The target is the FagA protein from Gammaproteobacteria.

Target sequence: MRFRSSTTPCLDCWHWLGFRIRCALLPDEPRLLDLHWAQGRQLVEHGRLCPWRMSLTTLTLLMDTACDTALPWHWRSVCLDHAYRSLYALQHLAVDREQQRSLISARNRLATLRMQPSLSISELAEGNPYE

Starting minibinder: SSEQRRAYLRRQLKNLRQYLRDHGSDDGEAAAAELSELEAVDLDSMSDDELDRFEDRLYALIDRVPRR

Folding the sequences together gives this model.
């Protein structure tokens, strides 16, 4: 008899939360980033998503969001902060040549992203790290 | 501002297209067809009222994206 679980994670729901992050649909709810991370970790625990894929997808999502000058600056800033944490997870997970290449590419992209926050005049006018 | 609004809507279209490409093929075919109609619109030529209606269509489409 199977053990019943009332909190079974849903991969499609996780990707939908990612879409809400990417589009800044809830730009004043930074806890959405914690929820997305927690659901991703539950999917990993239940064997529905590998840890590498979860971490890389999350990092890519957050970098894409932070790069998007059409989104509110404060949301982009929160996403950038969380992207750094996803990069740390990848550093501990990379084992094969393709993963190492992806890690290097993601690290380089994140460094370049920090060099490009001036692409939005309103974000630049607000725009130093302590704003 | 109107330029920021149009840029935001263009980004939403790109992001929804990417989402459907990555996650919604069997469950998202009707959504993909309607997304194609929205992608064909020239947002630069639209009035504020037309942008309001476009945005309503886009959010209605977003709400219909299948989830379990």
């Amino acid at each position: 008899m199977r053990f019943r679980s009332s909190t079974t994670p849903c991969l499609d729901c996780w990707h939908w939360l990612g879409f809400r992050i990417r589009c800044a649909l809830l730009p004043d709810e930074p806890r959405l980033l914690d929820l997305h991370w927690a659901q991703g970790r539950q999917l990993v625990e239940h064997g529905r998503l590998c840890p590498w894929r979860m971490s890389l997808t999350t990092l890519t999502l957050l970098m894409d969001t932070a790069c998007d000058t059409a989104l509110p600056w404060h949301w982009r800033s929160v996403c950038l902060d969380h992207a750094y944490r996803s990069l740390y997870a990848l550093q501990h997970l990379a084992v094969d040549r393709e993963q190492q290449r992806s890690l290097i590419s993601a690290r380089n992209r994140l460094a370049t992203l920090r060099m490009q926050p001036s692409l939005s005049i309103s974000e630049l006018a607000e725009g130093n790290p302590y704003e | 501002s109107s330029e920021q609004r149009r840029a935001y809507l263009r980004r939403q279209l790109k992001n929804l297209r990417q989402y459907l490409r990555d996650h919604g093929s069997d469950d998202g075919e009707a959504a993909a067809a309607e997304l194609s109609e929205l992608e064909a619109v020239d947002l630069d030529s639209m009035s504020d009222d037309e942008l309001d209606r476009f945005e309503d269509r886009l959010y209605a489409l977003i709400d219909r994206v299948p989830r379990r």

All structures and effects described here came from comparing computer predictions of the complex, and none was measured.

## Variant 1

The starting design, the first template, received Asn15→Gln in helix 1 and Arg68→Ala at its C-terminus. It had no reliable placement on FagA, so neither old residue had assignable contacts. The pair was predicted to weaken binding. The variant could not be placed either, leaving the decline unexplained.

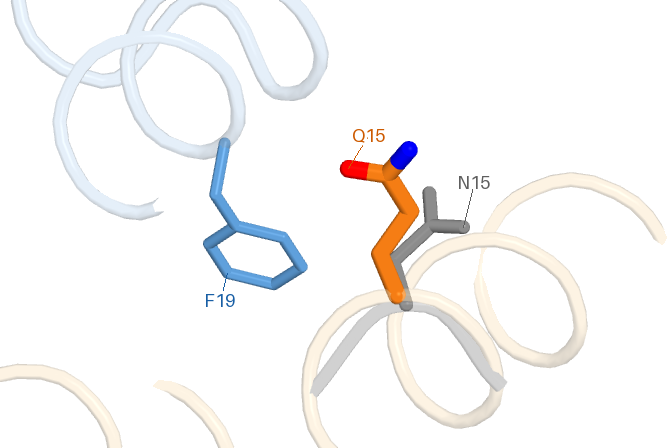
Asn15→Gln near target Phe19, with the old side chain gray, the new one orange and the target blue. In every panel, a dashed line is a polar contact in that particular model; a bond that most other predictions lack is treated as absent in the text.

## Variant 2

Asn15→Glu was combined with Asp56→Ala in helix 3, again without known contacts for the old residues. This variant was expected to enhance affinity greatly and became the template. A defined complex emerged, in which Glu15 lay against target Phe19, Arg22 and Cys23 and formed a salt bridge with that arginine. Ala56 made no consistent contact. The charge pair plausibly anchored helix 1, although an indirect contribution from Ala56 could not be excluded.

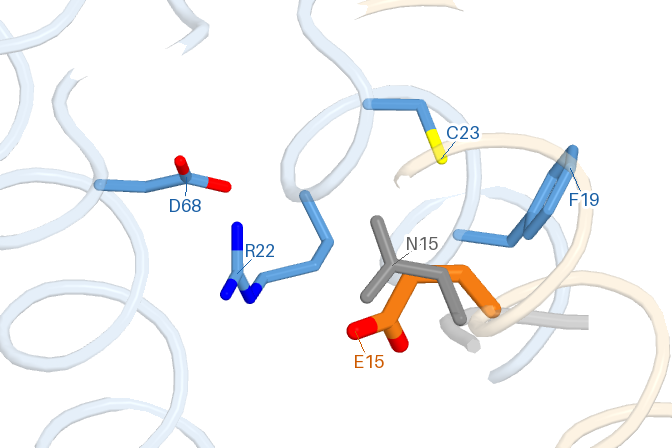
Asn15→Glu with target Phe19, Arg22, Cys23 and Asp68.

## Variant 3

Arg11→Ala and Leu16→Arg both altered helix 1. Arg11 had formed a salt bridge with target Asp68 and rested against target Arg22 despite their like charges, while Leu16 had touched target Trp16 and Phe19. Binding was predicted to weaken sharply. The binder adopted a different pose, with Ala11 against target Tyr88 and Arg16 lacking a stable partner. Losing a charge pair while putting a charge into an aromatic patch probably undermined the earlier arrangement.

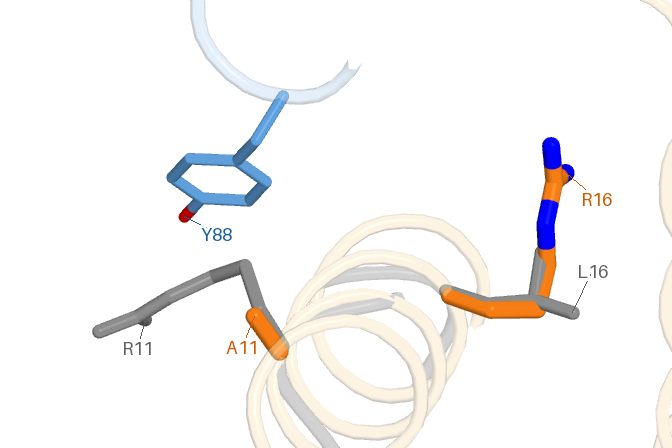
Arg11→Ala and Leu16→Arg with target Tyr88.

## Variant 4

Leu16→Met changed the residue lying on target Trp16 and Phe19, and His23→Tyr changed one farther along helix 1 that touched target His15. Together they were expected to reduce affinity. Met16 kept both aromatic partners, and Tyr23 added a hydrogen bond to target His15, so the contacts offered no clear explanation. Flexible methionine may have fitted less snugly than branched leucine.

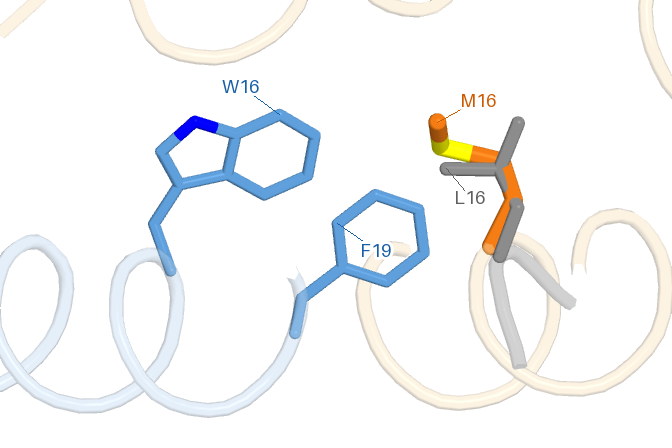
Leu16→Met with target Trp16 and Phe19.

## Variant 5

The next replacements were Glu3→Lys, early in helix 1, and Ile62→Val, in helix 3. Glu3 had touched target Leu119, and Ile62 target Trp16 and Phe19. The combination was predicted to impair binding. Those contacts nevertheless survived, Lys3 gained a backbone hydrogen bond to target Glu123, binder Gln4 bonded to target Ser120, and binder Ala7 reached target Ala70. The shorter valine perhaps covered the aromatic rings less fully, but the contacts alone did not account for the loss.

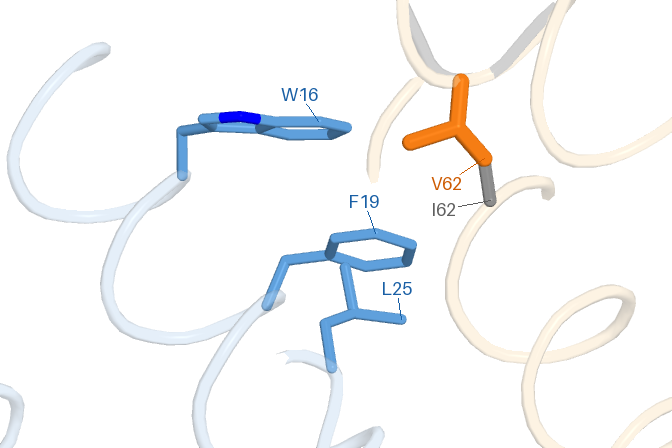
Ile62→Val with target Trp16, Phe19 and Leu25.

## Variant 6

Leu16→Glu and His23→Met revisited the leucine on target Trp16 and Phe19 and the histidine beside target His15. A large reduction in affinity was expected, and the binder no longer had a dependable position. Burying a carboxylate against aromatic rings costs it favorable interactions with water, which made Glu16 the likelier cause.

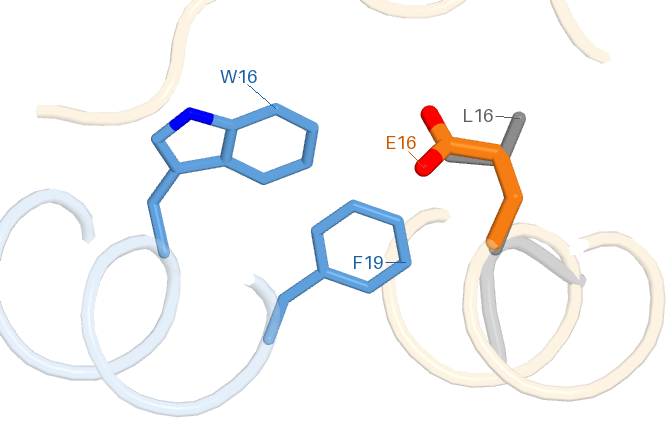
Leu16→Glu with target Trp16 and Phe19.

## Variant 7

Glu15→Trp replaced the salt-bridge partner of target Arg22, while Arg68→Leu replaced a tail residue that only grazed target Cys10, Asp12 and Cys13. These changes were predicted to impair binding severely, and no trustworthy complex emerged. Tryptophan offers a broad surface but no negative charge, so the missing salt bridge was a plausible reason.

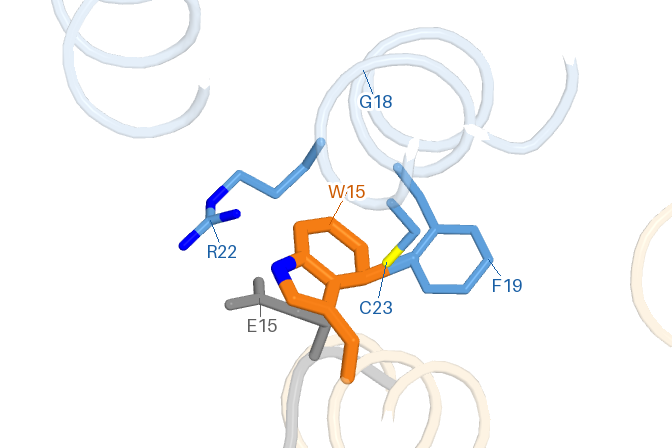
Glu15→Trp with target Gly18, Phe19, Arg22 and Cys23.

## Variant 8

Two rings in helix 1 were exchanged through Tyr19→Trp and His23→Phe. Tyr19 had hydrogen-bonded to the backbone of target Asp12 and leaned on target His15 and Trp16, and His23 had touched that same histidine. The pair was predicted to strengthen binding, and both replacements entered the template. Each new ring kept its predecessor's packing partners and also lay against target Asp12. Broader nonpolar coverage apparently outweighed the lost hydrogen bond, though the share of each replacement was unknown.

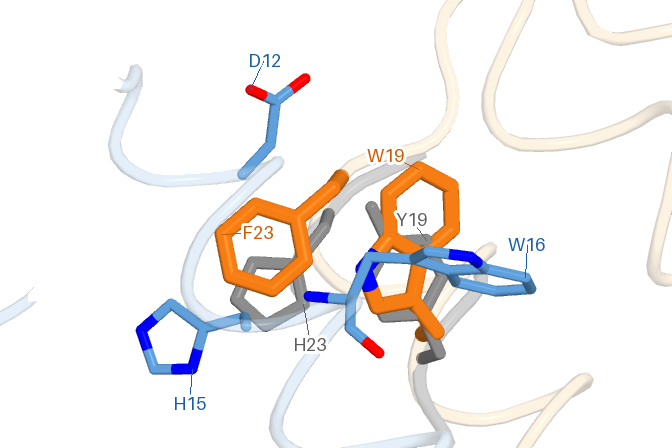
Tyr19→Trp and His23→Phe with target Asp12, His15 and Trp16.

## Variant 9

Tyr59→Gly removed a helix 3 ring that brushed target Leu25, and Arg67→Val changed a tail residue with no regular partner. The variant was expected to enhance affinity and became the template. Gly59 made no lasting contact, whereas Val67 settled against target Cys13 and Trp16. Binder Ala7 also reached target Ala70, while binder Tyr8 lost its hydrogen bond to the backbone of target Cys23. Valine may have extended the hydrophobic interface, but it was not tested alone.

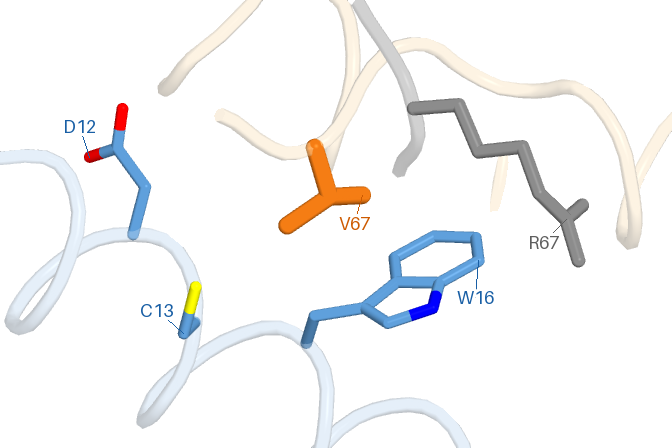
Arg67→Val with target Asp12, Cys13 and Trp16.

## Variant 10

Ile62→Val returned, now with Arg68→Asn. In the template, Ile62 touched target Trp16 and Phe19, and Arg68 rested on target Cys13. Binding was predicted to be much weaker, and the binder's position became uncertain. Both variants containing Val62 had now fared poorly, suggesting that isoleucine's extra carbon mattered, although each carried a second change.

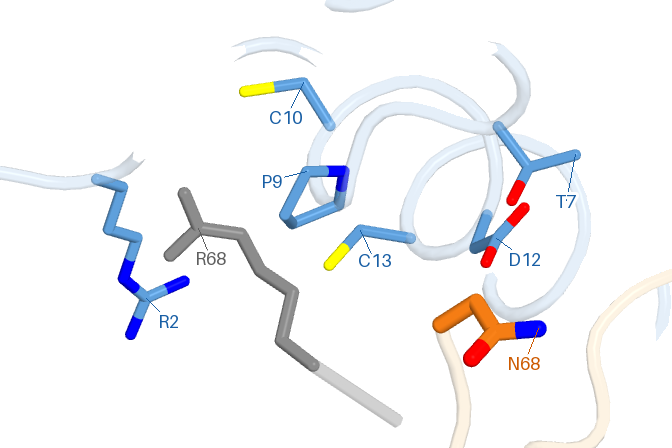
Arg68→Asn with target residues including Pro9, Cys10, Asp12 and Cys13.

## Variant 11

Glu15→Met and Leu16→Met changed adjacent residues, the first paired with target Arg22 and the second seated on target Trp16 and Phe19. The double replacement was expected to reduce affinity substantially. No reliable pose remained to inspect. Methionine can supply nonpolar contact but cannot form a salt bridge, and a looser fit at position 16 may have compounded that loss.

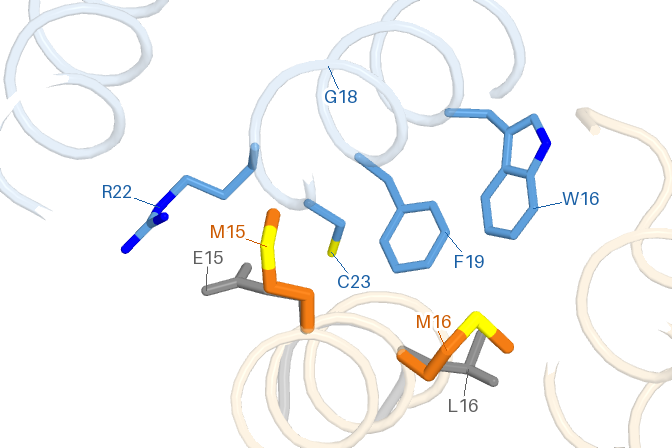
Glu15→Met and Leu16→Met with target Trp16, Phe19, Arg22 and Cys23.

## Variant 12

Gln12→Leu altered a helix 1 residue touching target Cys23 and Leu25, and Val65→Lys a tail residue touching target Trp16. The prediction was for weaker binding. Leu12 contacted target Phe19 and Cys23, and Lys65 stayed on the tryptophan. Binder Ala7 and Val67 lost target Ala70 and Cys13, respectively, and the hydrogen bond from binder Tyr8 moved from the backbone of target Ala24 to that of Cys23. These scattered changes suggested that the binder sat less well at both ends.

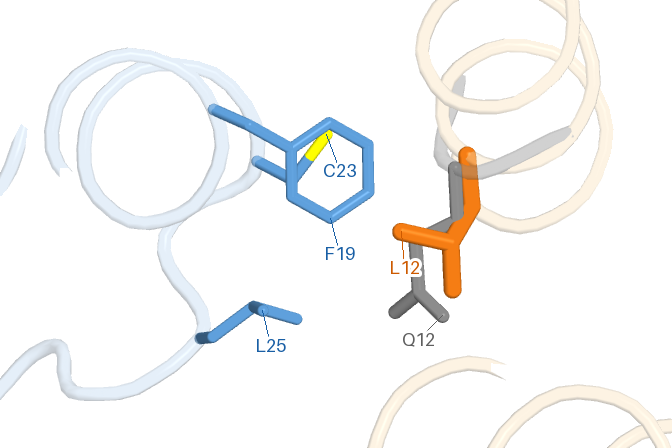
Gln12→Leu with target Phe19, Cys23 and Leu25.

## Variant 13

Ala7→Tyr enlarged the helix 1 residue facing target Ala70, while Ile62→Ala shortened the helix 3 residue on target Trp16 and Phe19. This was predicted to impair binding greatly, and the binder could not be positioned with confidence. Crowding at the first site, a gap at the second, or both could have been responsible.

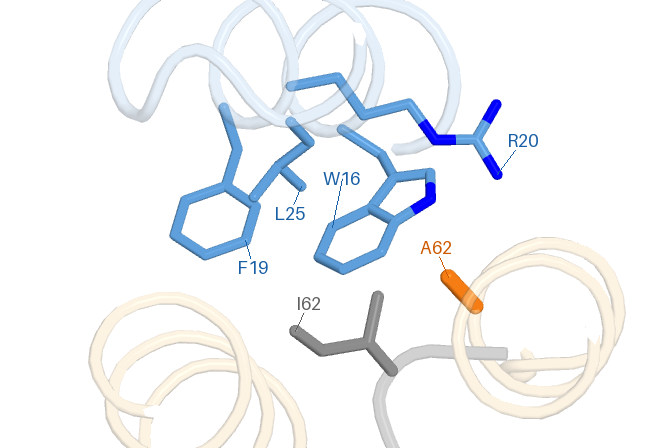
Ile62→Ala with target Trp16, Phe19, Arg20 and Leu25.

## Variant 14

Ala7→Tyr was next paired with Ser2→Arg. Ala7 had touched target Ala70, and Ser2 had made a backbone hydrogen bond with target Glu123. Affinity was expected to fall steeply, again without a well-defined complex. A backbone bond need not depend on the side chain, so suspicion fell more on the bulky tyrosine shared with the previous variant.

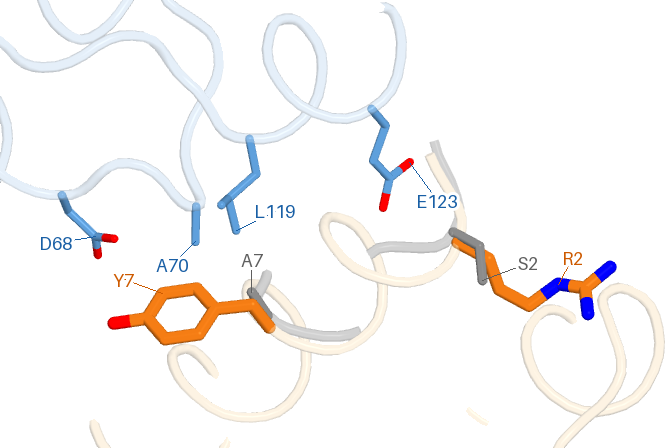
Ala7→Tyr and Ser2→Arg with target Asp68, Ala70, Leu119 and Glu123.

## Variant 15

Glu15→Lys reversed the charge facing target Arg22, and Asp63→Ser changed a helix 3 residue without a persistent contact. The variant was predicted to weaken binding drastically and had no credible pose. Lysine would probably repel the arginine. Since variants with uncharged tryptophan or methionine here had also done badly, loss of the salt bridge was the simplest shared explanation.

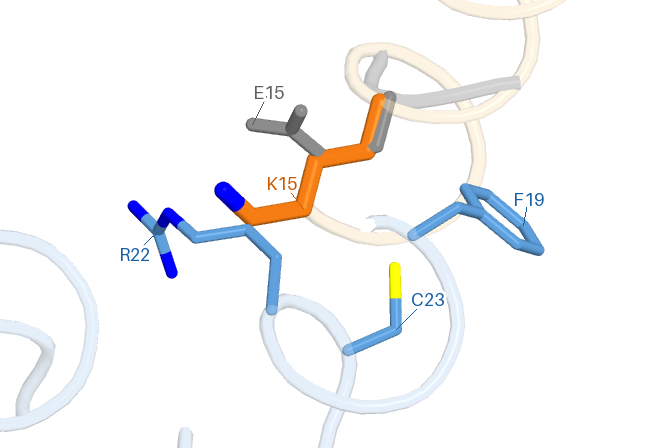
Glu15→Lys with target Phe19, Arg22 and Cys23.

## Variant 16

Gln4→Tyr was made together with Arg68→Leu. Gln4 had nestled among target Ala70, Leu119 and Ser120, with backbone-mediated hydrogen bonds to target Ala70 and Glu123, while Arg68 had touched target Cys13. The pair was expected to reduce affinity greatly, and the docking became unresolved. A rigid ring may not have reproduced glutamine's polar fit, though Leu68, also present in variant 7, could have contributed.

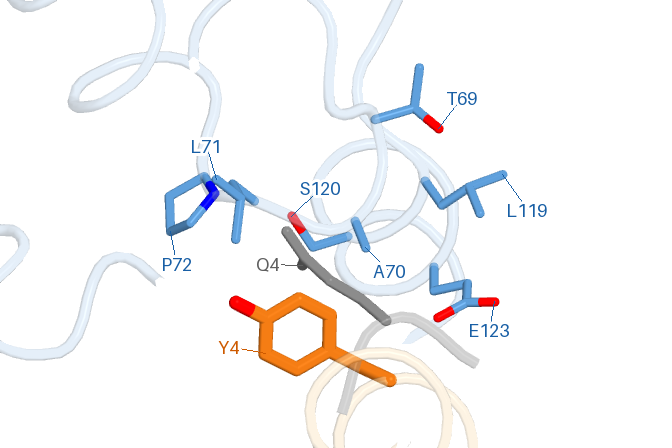
Gln4→Tyr with target residues including Ala70, Leu119, Ser120 and Glu123.

## Variant 17

Trp19→Phe shrank the ring lying on target Asp12, His15 and Trp16, and Arg68→Asn changed the neighbor of target Cys13. Predicted binding was essentially unchanged. Binder Phe19 retained target His15 and Trp16, Asn68 skimmed target Arg4 and Cys13, and binder Tyr8 regained its bond to the backbone of target Cys23. A smaller aromatic seemed sufficient, and the tolerance of Asn68 pointed toward Val62 as the problem in variant 10. The template was retained.

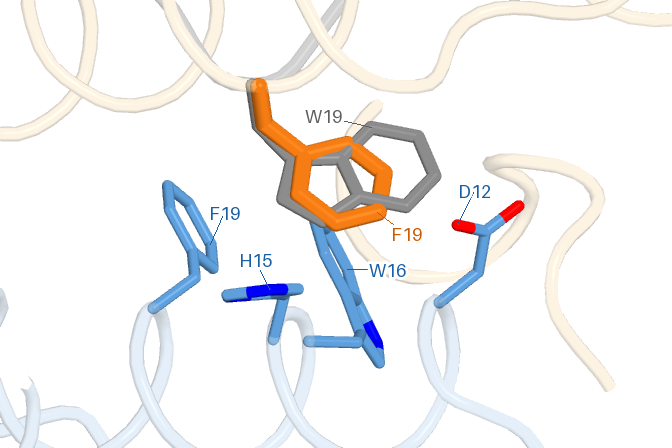
Trp19→Phe with target Asp12, His15, Trp16 and Phe19.

## Variant 18

Ser1→Phe and Val65→Trp put rings near opposite ends of the binder. Ser1 had hydrogen-bonded to target Glu123, and Val65 had touched target Trp16. Affinity was expected to stay about level, and neither replacement was adopted. Phe1 found no steady partner, while Trp65 remained on target Trp16. Binder Arg11 gained target Cys23, and target Asp12 traded binder Phe23 for Val67. Either both positions were permissive or gains offset losses.

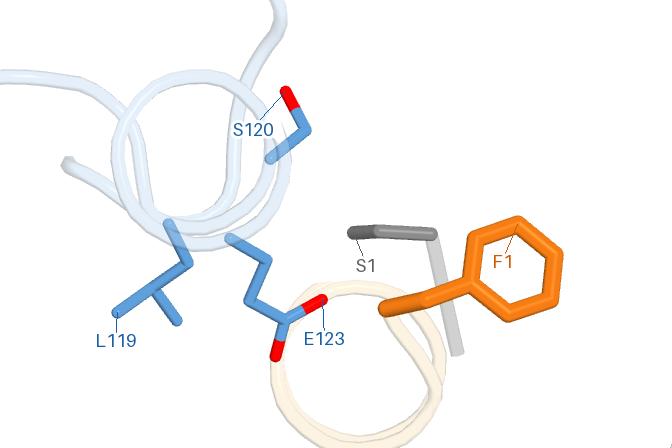
Ser1→Phe with target Leu119, Ser120 and Glu123.

## Variant 19

Leu16→Met was combined with Arg68→Asp, changing the contact with target Trp16 and Phe19 and that with target Cys13. Binding was predicted to be strongly impaired. Met16 kept both partners, and Asp68 lightly touched target Arg2 and Cys13. Binder Ala7 and Gln12 lost target Ala70 and Leu25, respectively, and binder Tyr8 switched its hydrogen bond from the backbone of target Ala24 to that of Cys23. Helix 1 may have shifted, but these changes did not fully explain so large an effect.

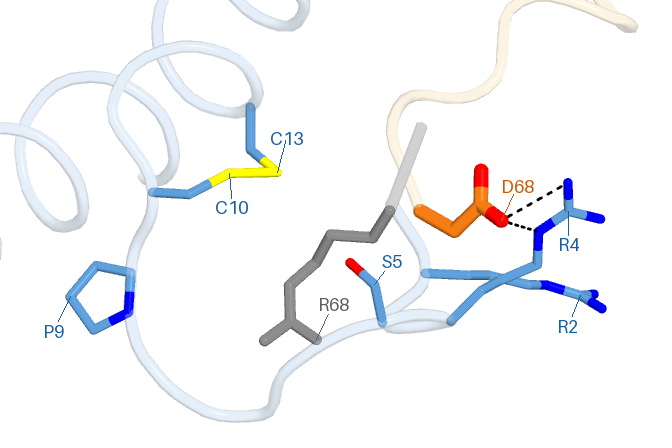
Arg68→Asp with target residues including Arg2, Arg4, Cys10 and Cys13.

## The resulting design

The best design was variant 9, which carried Asn15→Glu, Tyr19→Trp, His23→Phe, Asp56→Ala, Tyr59→Gly and Arg67→Val. Together these were predicted to improve binding greatly over the start, with a confidently modelled interface.

Final sequence: SSEQRRAYLRRQLKELRQWLRDFGSDDGEAAAAELSELEAVDLDSMSDDELDRFEARLGALIDRVPVR

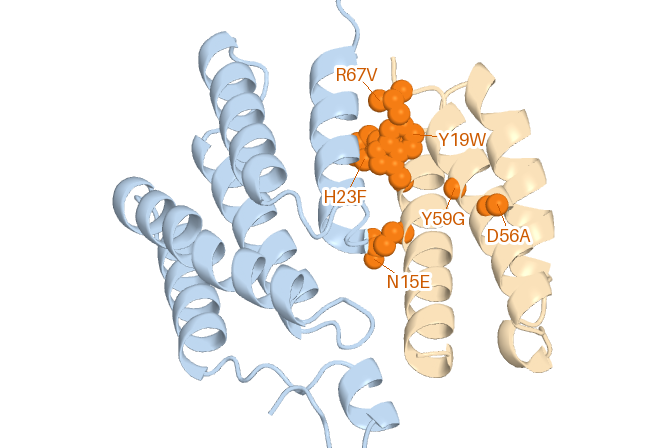
The final complex, with FagA pale blue, the binder pale orange and side chains that differ from the start as orange spheres.

## What the predictions favored

The predictions favored a binder that laid helix 1 along FagA and covered target Trp16 and Phe19 with nonpolar side chains. Leu16 and Ile62 met both rings, while Val65 and Val67 in the tail added contact with the tryptophan. Aromatic residues at binder positions 19 and 23 extended the interface over target Asp12 and His15, with either tryptophan or phenylalanine acceptable at 19.

Beside this patch, the preferred designs paired binder Glu15 with target Arg22 and binder Arg11 with target Asp68. Binder Tyr8 and Gln12 met the target stretch from Cys23 to Leu25, and a polar Gln4 and small Ala7 fitted against target Ala70.

The predictions disfavored variants that gave up the acid at binder position 15, put a charge or methionine at 16, shortened Ile62, or placed tyrosine at 4 or 7. Because replacements always came in pairs, these preferences remained inferences, best supported where the same position gave similar results alongside different second changes.